# Fitting a nanobody to a HigA antidote protein

The nanobody covers a patch of helices and connecting loops on its target, an addiction module antidote protein of the HigA family. This surface mixes hydrophobic side chains with acidic ones and exposed backbone. Every structure and binding effect described here is computed rather than measured.

Target sequence: MLMTKRKPATVAEILVEEFMMPMGLTQAALAEAMGVQRKHVNELCNDRRSVTAATALILARVFGNSPDFWLNVQRRSDLWNAMHSPKERSRIERAKPLKNAA

Starting nanobody: EVQLVESGGGLVKPGGSLRLSCAASGFTVSDYPMAWFRQAPGKEREFVSAILNGVLTSYADSVKGRFTISRDNAKNSLYLQMNSLRAEDTAVYYCAAAFTSDHGSFLKGFSVWGQGTLVTVSS

Co-folded model of the target and the binder:
Amino acid sequence: MLMTKRKPATVAEILVEEFMMPMGLTQAALAEAMGVQRKHVNELCNDRRSVTAATALILARVFGNSPDFWLNVQRRSDLWNAMHSPKERSRIERAKPLKNAA
Amino acid sequence: EVQLVESGGGLVKPGGSLRLSCAASGFTVSDYPMAWFRQAPGKEREFVSAILNGVLTSYADSVKGRFTISRDNAKNSLYLQMNSLRAEDTAVYYCAAAFTSDHGSFLKGFSVWGQGTLVTVSS
């Protein structure tokens, strides 16, 4: 296995760079469309808020894509961060694989 | 069976107005993101305007304040009102619908396209 050295895109990066910027969508307009406060959108855009299932469903409804897309972006980013956290690495390495008859 | 058909293009003088129509069949326009794009000769297709979830609209900077996107759910149609037209607005205009649900980019979600309608702005 080759460990990827590239950090995956965050939800914030994807939301801003691949959705909002290409269509000229402001944070205020997105907040109105999502039915959330501007602070909620600002936190999403600045990587200060995680995507929940509800948020993924709302984003998917606004942009017409799959809620799984948003959750997978979050999941990939979260796994990468945990794998590269010195604190979490120590805890993860203490877990032992279950031994099979081998 | 899913189809978009644009109409309303033509020749207009600078400062004039045109209204483009896009008749949709095989799906309901209010259920999907809808957009207008345009392509001038020798240039890449560019985003013009979109309408999402039925009420959220957005516009490219070059057309803000001059163009208005709207829809008529009873006629299952999308419209683009173009005012204060300029020579640089000369292009083939395309209506598009975003059907691809696994896309990671807004622009890549548009998978259904009309044939286009030509708008020429000339003295």

Numbering runs sequentially along each chain, with no antibody scheme. Each round modifies the working design, the best variant so far.

## Round 1: F106L

F106L, in the binder's CDR3 loop, is predicted to weaken binding. The phenylalanine rests against target F19 and M23 and shares a backbone hydrogen bond with E18. The variant cannot be placed reliably, but leucine may be too small for this hydrophobic patch.

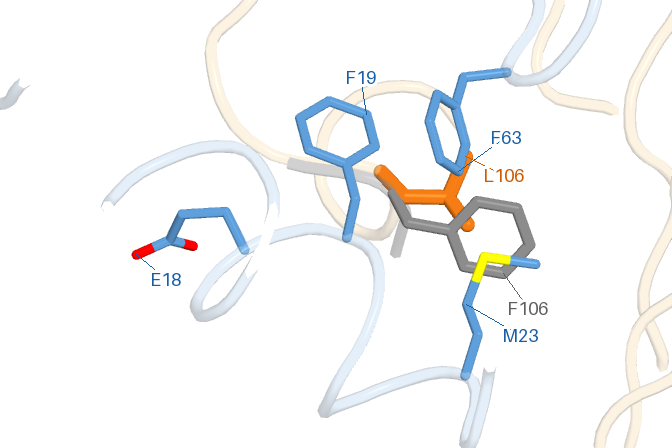
F106L, with the old side chain in gray, the new one in orange, and target E18, F19, M23 and F63 in blue. Here and below, any dashes link polar atoms that lie close in one sampled model; the text goes by what most predictions agree on, which may be fewer bonds.

## Round 2: S101G

Predicted binding weakens with S101G. Serine lies against target N65 and bonds backbone to backbone with S66. Glycine might loosen this stretch of CDR3, though the variant's position on the target is uncertain.

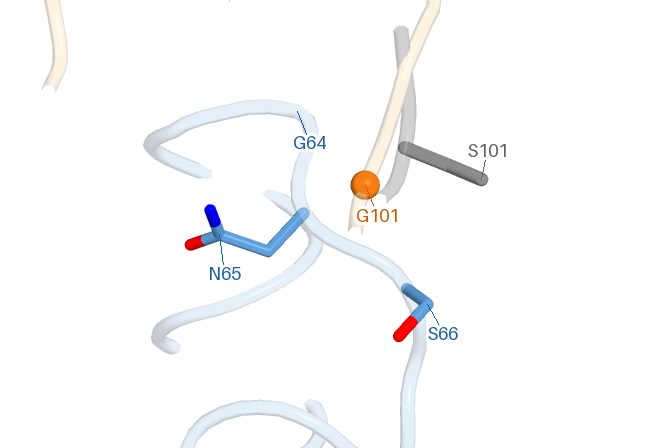
S101G beside target G64, N65 and S66.

## Round 3: N53E, S101H and H103F

Together, N53E, S101H and H103F weaken modelled binding. Of the original residues, only S101 makes substantial contact, at target N65 and S66. With no dependable structure for the variant, the cause remains open.

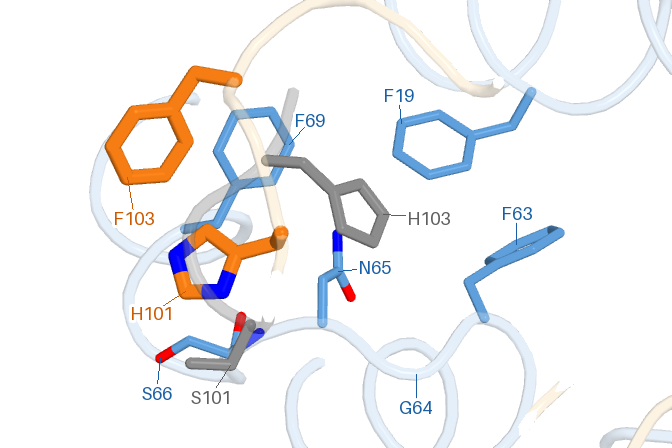
S101H and H103F, overlaid on the earlier pose, near target F19, N65, S66 and F69.

## Round 4: G104P

G104P is predicted to strengthen binding and joins the working design. Like glycine, proline only grazes target I14, E18, F19 and F69. Nearby, binder T100 and D102 gain contacts with target S66, and binder F106 reaches target F63, although S101 stops packing against target N65. Proline's rigidity may hold CDR3 in a favorable shape.

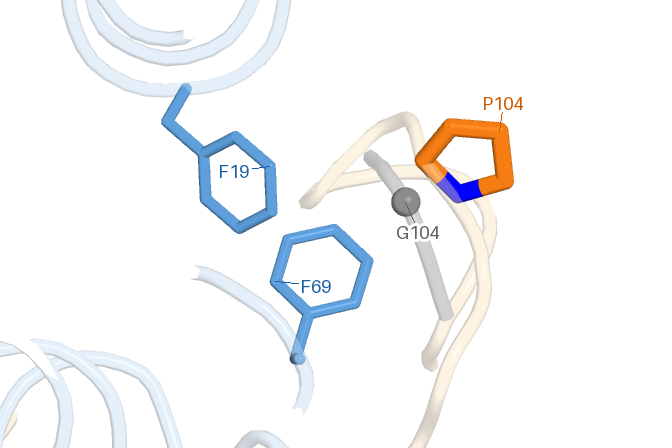
G104P near target F19 and F69.

## Round 5: A98K

A98K strengthens computed binding and is carried forward. Alanine has no lasting contact, whereas lysine hydrogen-bonds to the backbone of target F63 and G64. Its length plausibly brings an amino group to carbonyls that alanine cannot reach. Binder S101 and D102 also gain hydrogen bonds along that target loop.

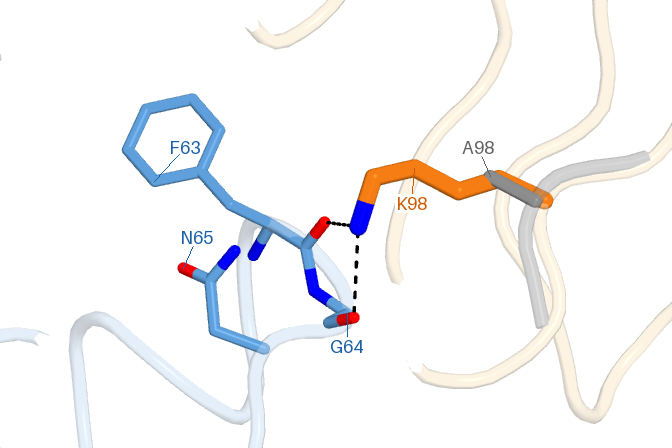
A98K with target F63, G64 and N65.

## Round 6: L56W

L56W, in CDR2, is expected to weaken binding. Leucine nestles against target L25, A29 and A33, while tryptophan loses A33. The broad ring probably fits this surface less well.

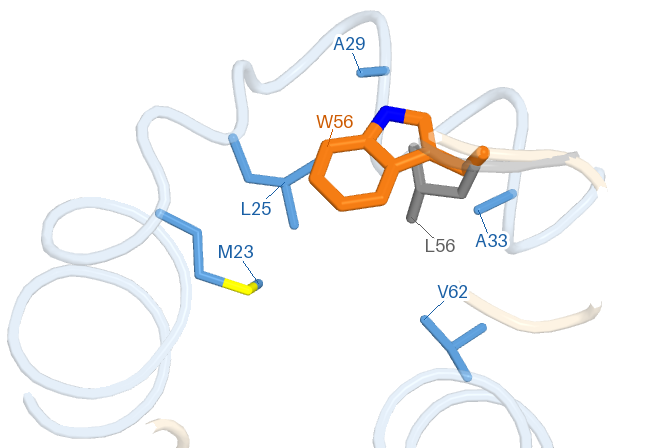
L56W among target M23, L25, A29, A33 and V62.

## Round 7: L56N, S101D and S105R

Modelled binding is weaker with L56N, S101D and S105R. Asparagine gives up target L25 and A29, aspartate loses the hydrogen bond to target N65, and arginine replaces serine's hydrogen bond to target E18 with a salt bridge. The losses may outweigh the new charge pair, but the effects cannot be separated.

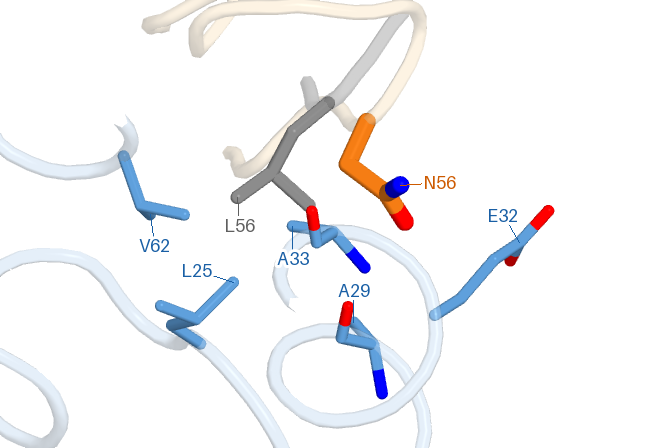
L56N with target L25, A29 and A33.

## Round 8: P33H

P33H, in CDR1, is predicted to weaken binding greatly. Proline sits against target G64. Histidine touches target F63 and hydrogen-bonds to the backbone of V62, F63 and G64, but binder L52 loses target F63 and binder T100 loses target S66. The larger residue may make its bonds at its neighbors' expense.

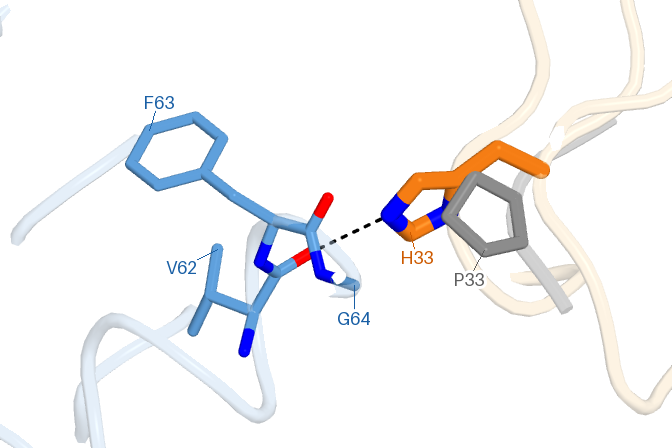
P33H beside target V62, F63 and G64.

## Round 9: D102E

D102E weakens predicted binding. Glutamate keeps a hydrogen bond to target S66 and remains near the like-charged D68, but loses aspartate's contacts with the S66 backbone and F69. Binder K98 also loses its hydrogen bonds to the target, suggesting that one extra methylene unsettles the network.

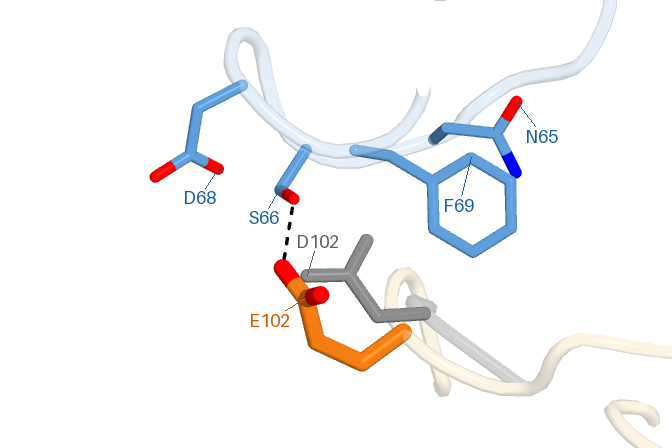
D102E with target N65, S66, D68 and F69.

## Round 10: L52I, S101I and D102E

Combining L52I, S101I and D102E is computed to weaken binding. Position 52 still touches target F63, but I101 loses the hydrogen bonds to target G64 and N65, and E102 again misses the S66 backbone and F69. A poorer grip on this loop is one likely contributor.

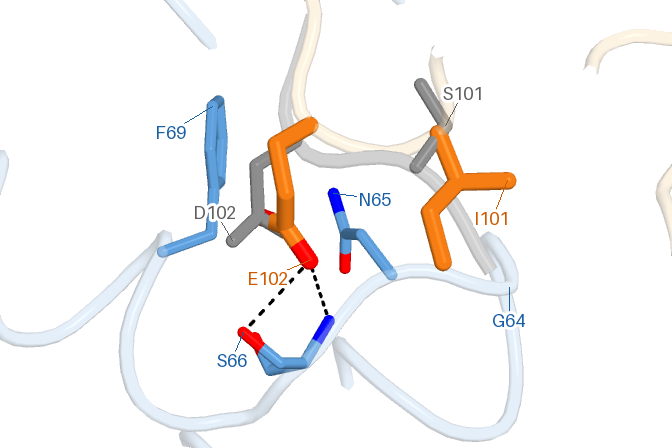
D102E and S101I near target G64, N65, S66 and F69.

## Round 11: L107H

Predicted binding becomes much weaker with L107H. Both side chains lie against target P22, whose nonpolar ring presumably suits leucine better than polar histidine. Binder S105 also loses its hydrogen bond to target E18.

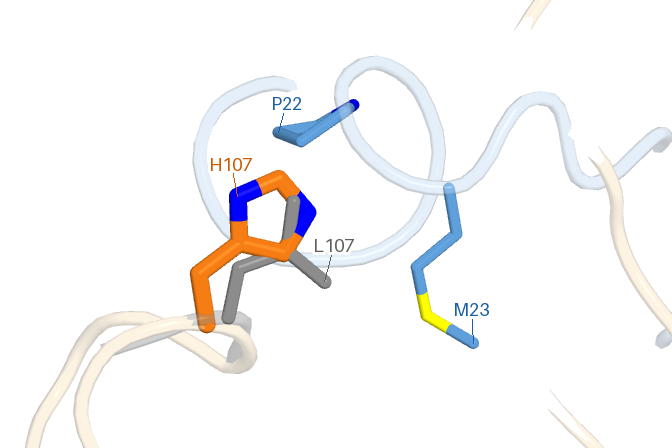
L107H beside target P22 and M23.

## Round 12: N53H, S58G and F99L

N53H, S58G and F99L together strengthen modelled binding, and all enter the working design. Histidine settles against target R61 and V62, which asparagine only brushes. Glycine gives up serine's hydrogen bond to target M23, while binder L52 regains contact there. L99 makes no consistent contact. No single substitution can take the credit.

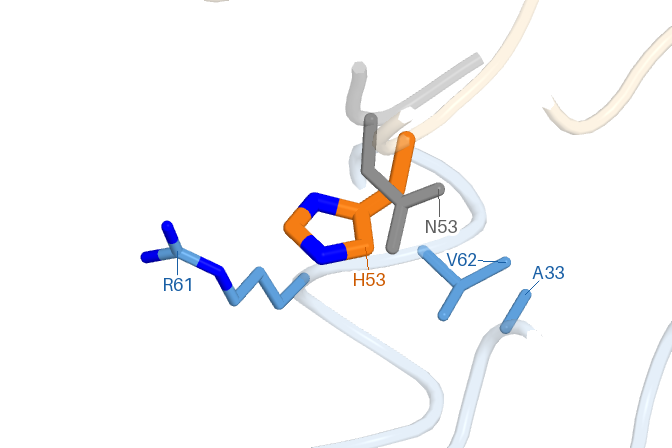
N53H with target A33, R61 and V62.

## Round 13: H53I, T100P and H103S

H53I, T100P and H103S are predicted to weaken binding sharply. Isoleucine keeps target R61 but loses V62, proline retains little of threonine's contact with target N65 and S66, and position 103 stays peripheral. Hydrogen bonds from binder K98 and S101 break or shift, perhaps because proline distorts the backbone here.

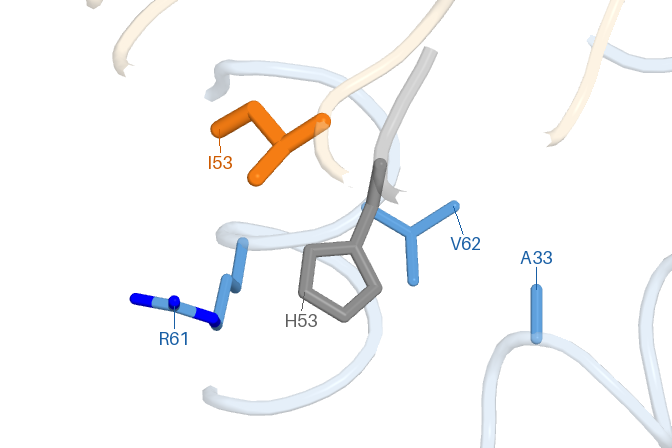
H53I near target A33, R61 and V62.

## Round 14: G58F

G58F greatly weakens computed binding. Phenylalanine presses on target M23 and L25, which glycine hardly reaches. However, binder L52 loses target M23, binder L56 loses target A33, and the backbone hydrogen bond between binder Y59 and target M23 disappears. The ring seems to crowd out its neighbors.

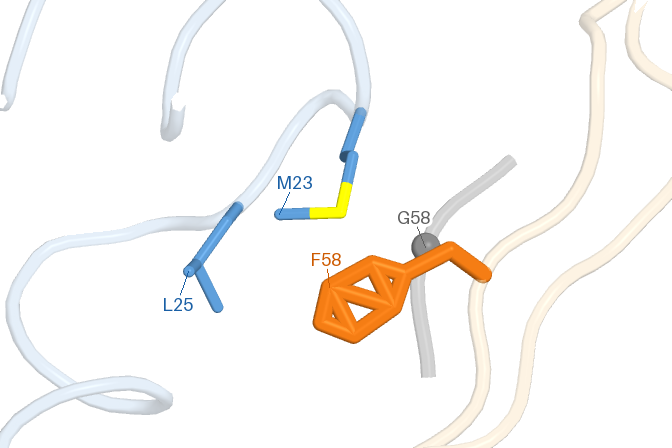
G58F beside target M23 and L25.

## Round 15: L52M, G58S and H103S

With L52M, G58S and H103S, expected binding is far weaker. Methionine trades target F63 for V62, S58 touches target M23, and position 103 remains marginal. Binder Y59 again loses its backbone bond, hinting that a side chain at 58 interferes, though the other substitutions may contribute.

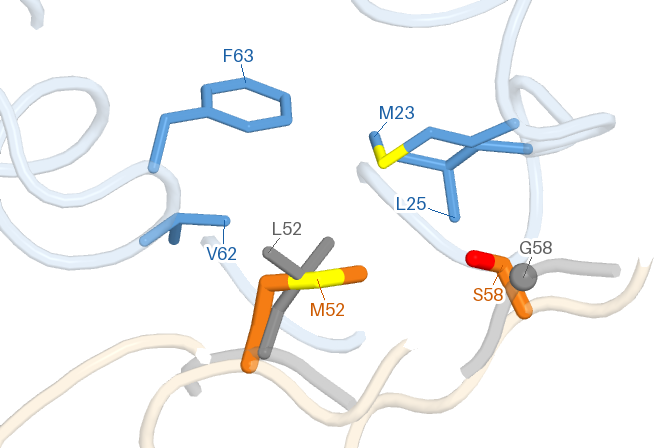
L52M and G58S with target M23, L25, V62 and F63.

## Round 16: H103S

On its own, H103S is predicted to weaken binding. Both residues merely skim target F19 and F69, so the contacts do not explain the loss. It may account for part of the declines in rounds 13 and 15.

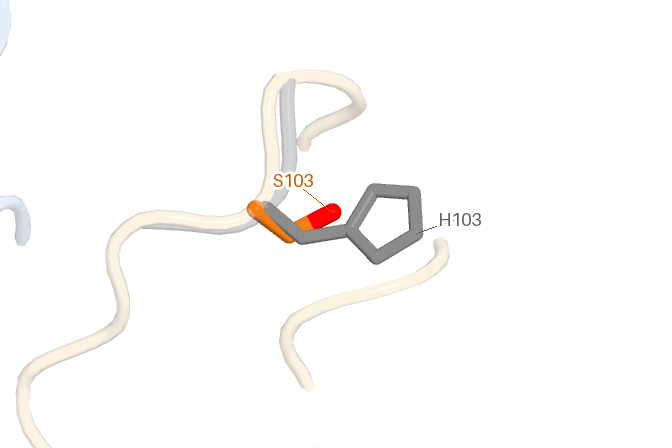
H103S, with no target residue close enough to be drawn.

## Round 17: H53G

H53G leaves predicted binding about the same, and the working design keeps histidine. Glycine gives up the packing against target R61 and V62, which suggests that those contacts add little and that round 12's gain arises elsewhere.

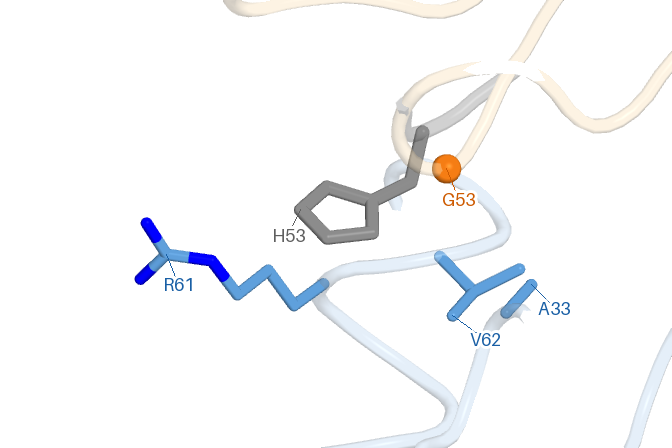
H53G near target A33, R61 and V62.

## Round 18: L52I, H53N and G109A

Modelled binding is essentially unchanged by L52I, H53N and G109A, which are not kept. Isoleucine preserves contact with target M23 and F63, asparagine loses histidine's packing, and position 109 stays unengaged. New packing by binder V55 and L56 may offset the hydrogen bonds lost at S101.

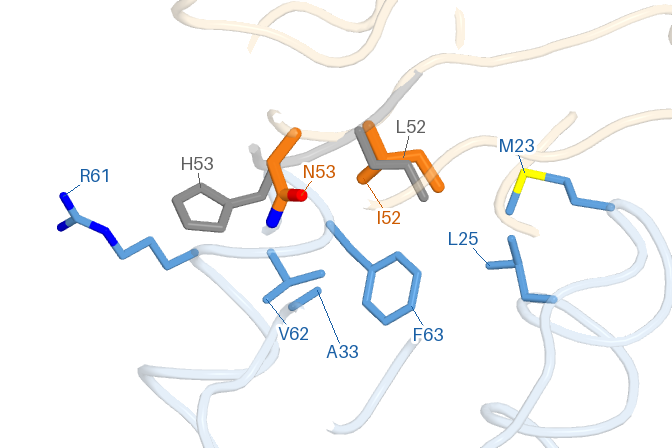
L52I and H53N among target M23, A33, R61, V62 and F63.

## Round 19: Y59T, D102E and S105A

Y59T, D102E and S105A together weaken predicted binding severely. Threonine keeps the backbone bond to target M23, but glutamate loses target S66 and F69, and alanine touches target E18 without serine's hydrogen bond. Lost polar contacts are a plausible cause, though only D102E has been tested alone.

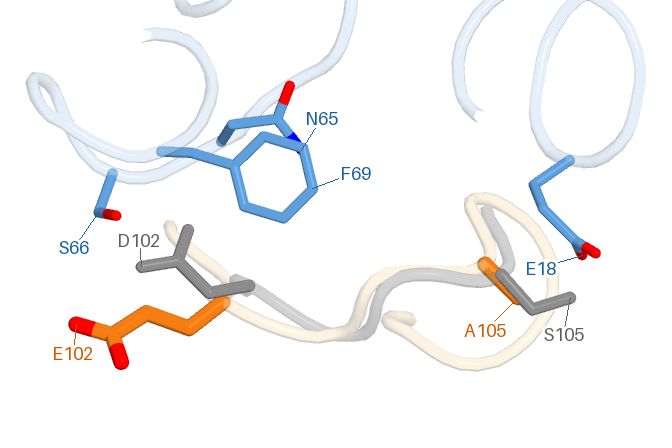
D102E and S105A with target E18, N65, S66 and F69.

## The resulting design

The best design comes from round 12 and carries N53H, S58G, A98K, F99L and G104P. It is predicted to bind far more strongly than the start, with a confidently modelled interface.

Final nanobody: EVQLVESGGGLVKPGGSLRLSCAASGFTVSDYPMAWFRQAPGKEREFVSAILHGVLTGYADSVKGRFTISRDNAKNSLYLQMNSLRAEDTAVYYCAAKLTSDHPSFLKGFSVWGQGTLVTVSS

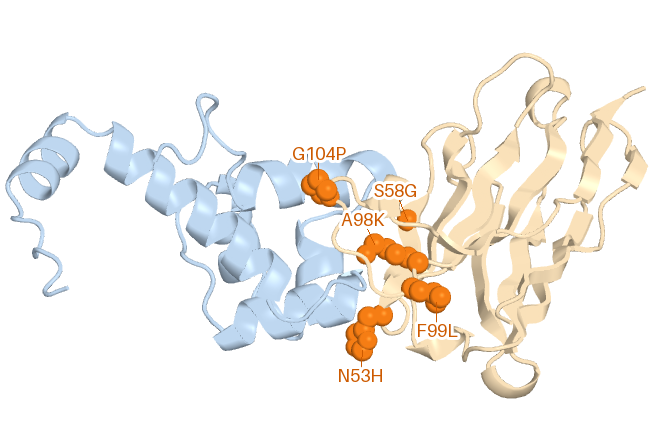
The whole final complex, with the target pale blue, the binder pale orange and side chains that differ from the start as orange spheres.

## What this target wants

The predictions favor hydrophobic side chains over the target's nonpolar surface: binder F106 on target F19, M23 and F63, L107 on target P22, and L56 on target L25, A29 and A33. Binder F47 and L52 also cover target M23, and isoleucine appears tolerable at 52.

Along target F63 to S66, they favor well-placed hydrogen bonds from a long lysine at binder position 98, a small serine at 101 and a short aspartate at 102. Proline at 104 and histidine at 103 help with little direct contact, while position 53 looks permissive.

They disfavor bulk at binder positions 33, 56 and 58, histidine at 107, leucine at 106 and the longer acid at 102. An added contact tends not to pay when its neighbors lose theirs.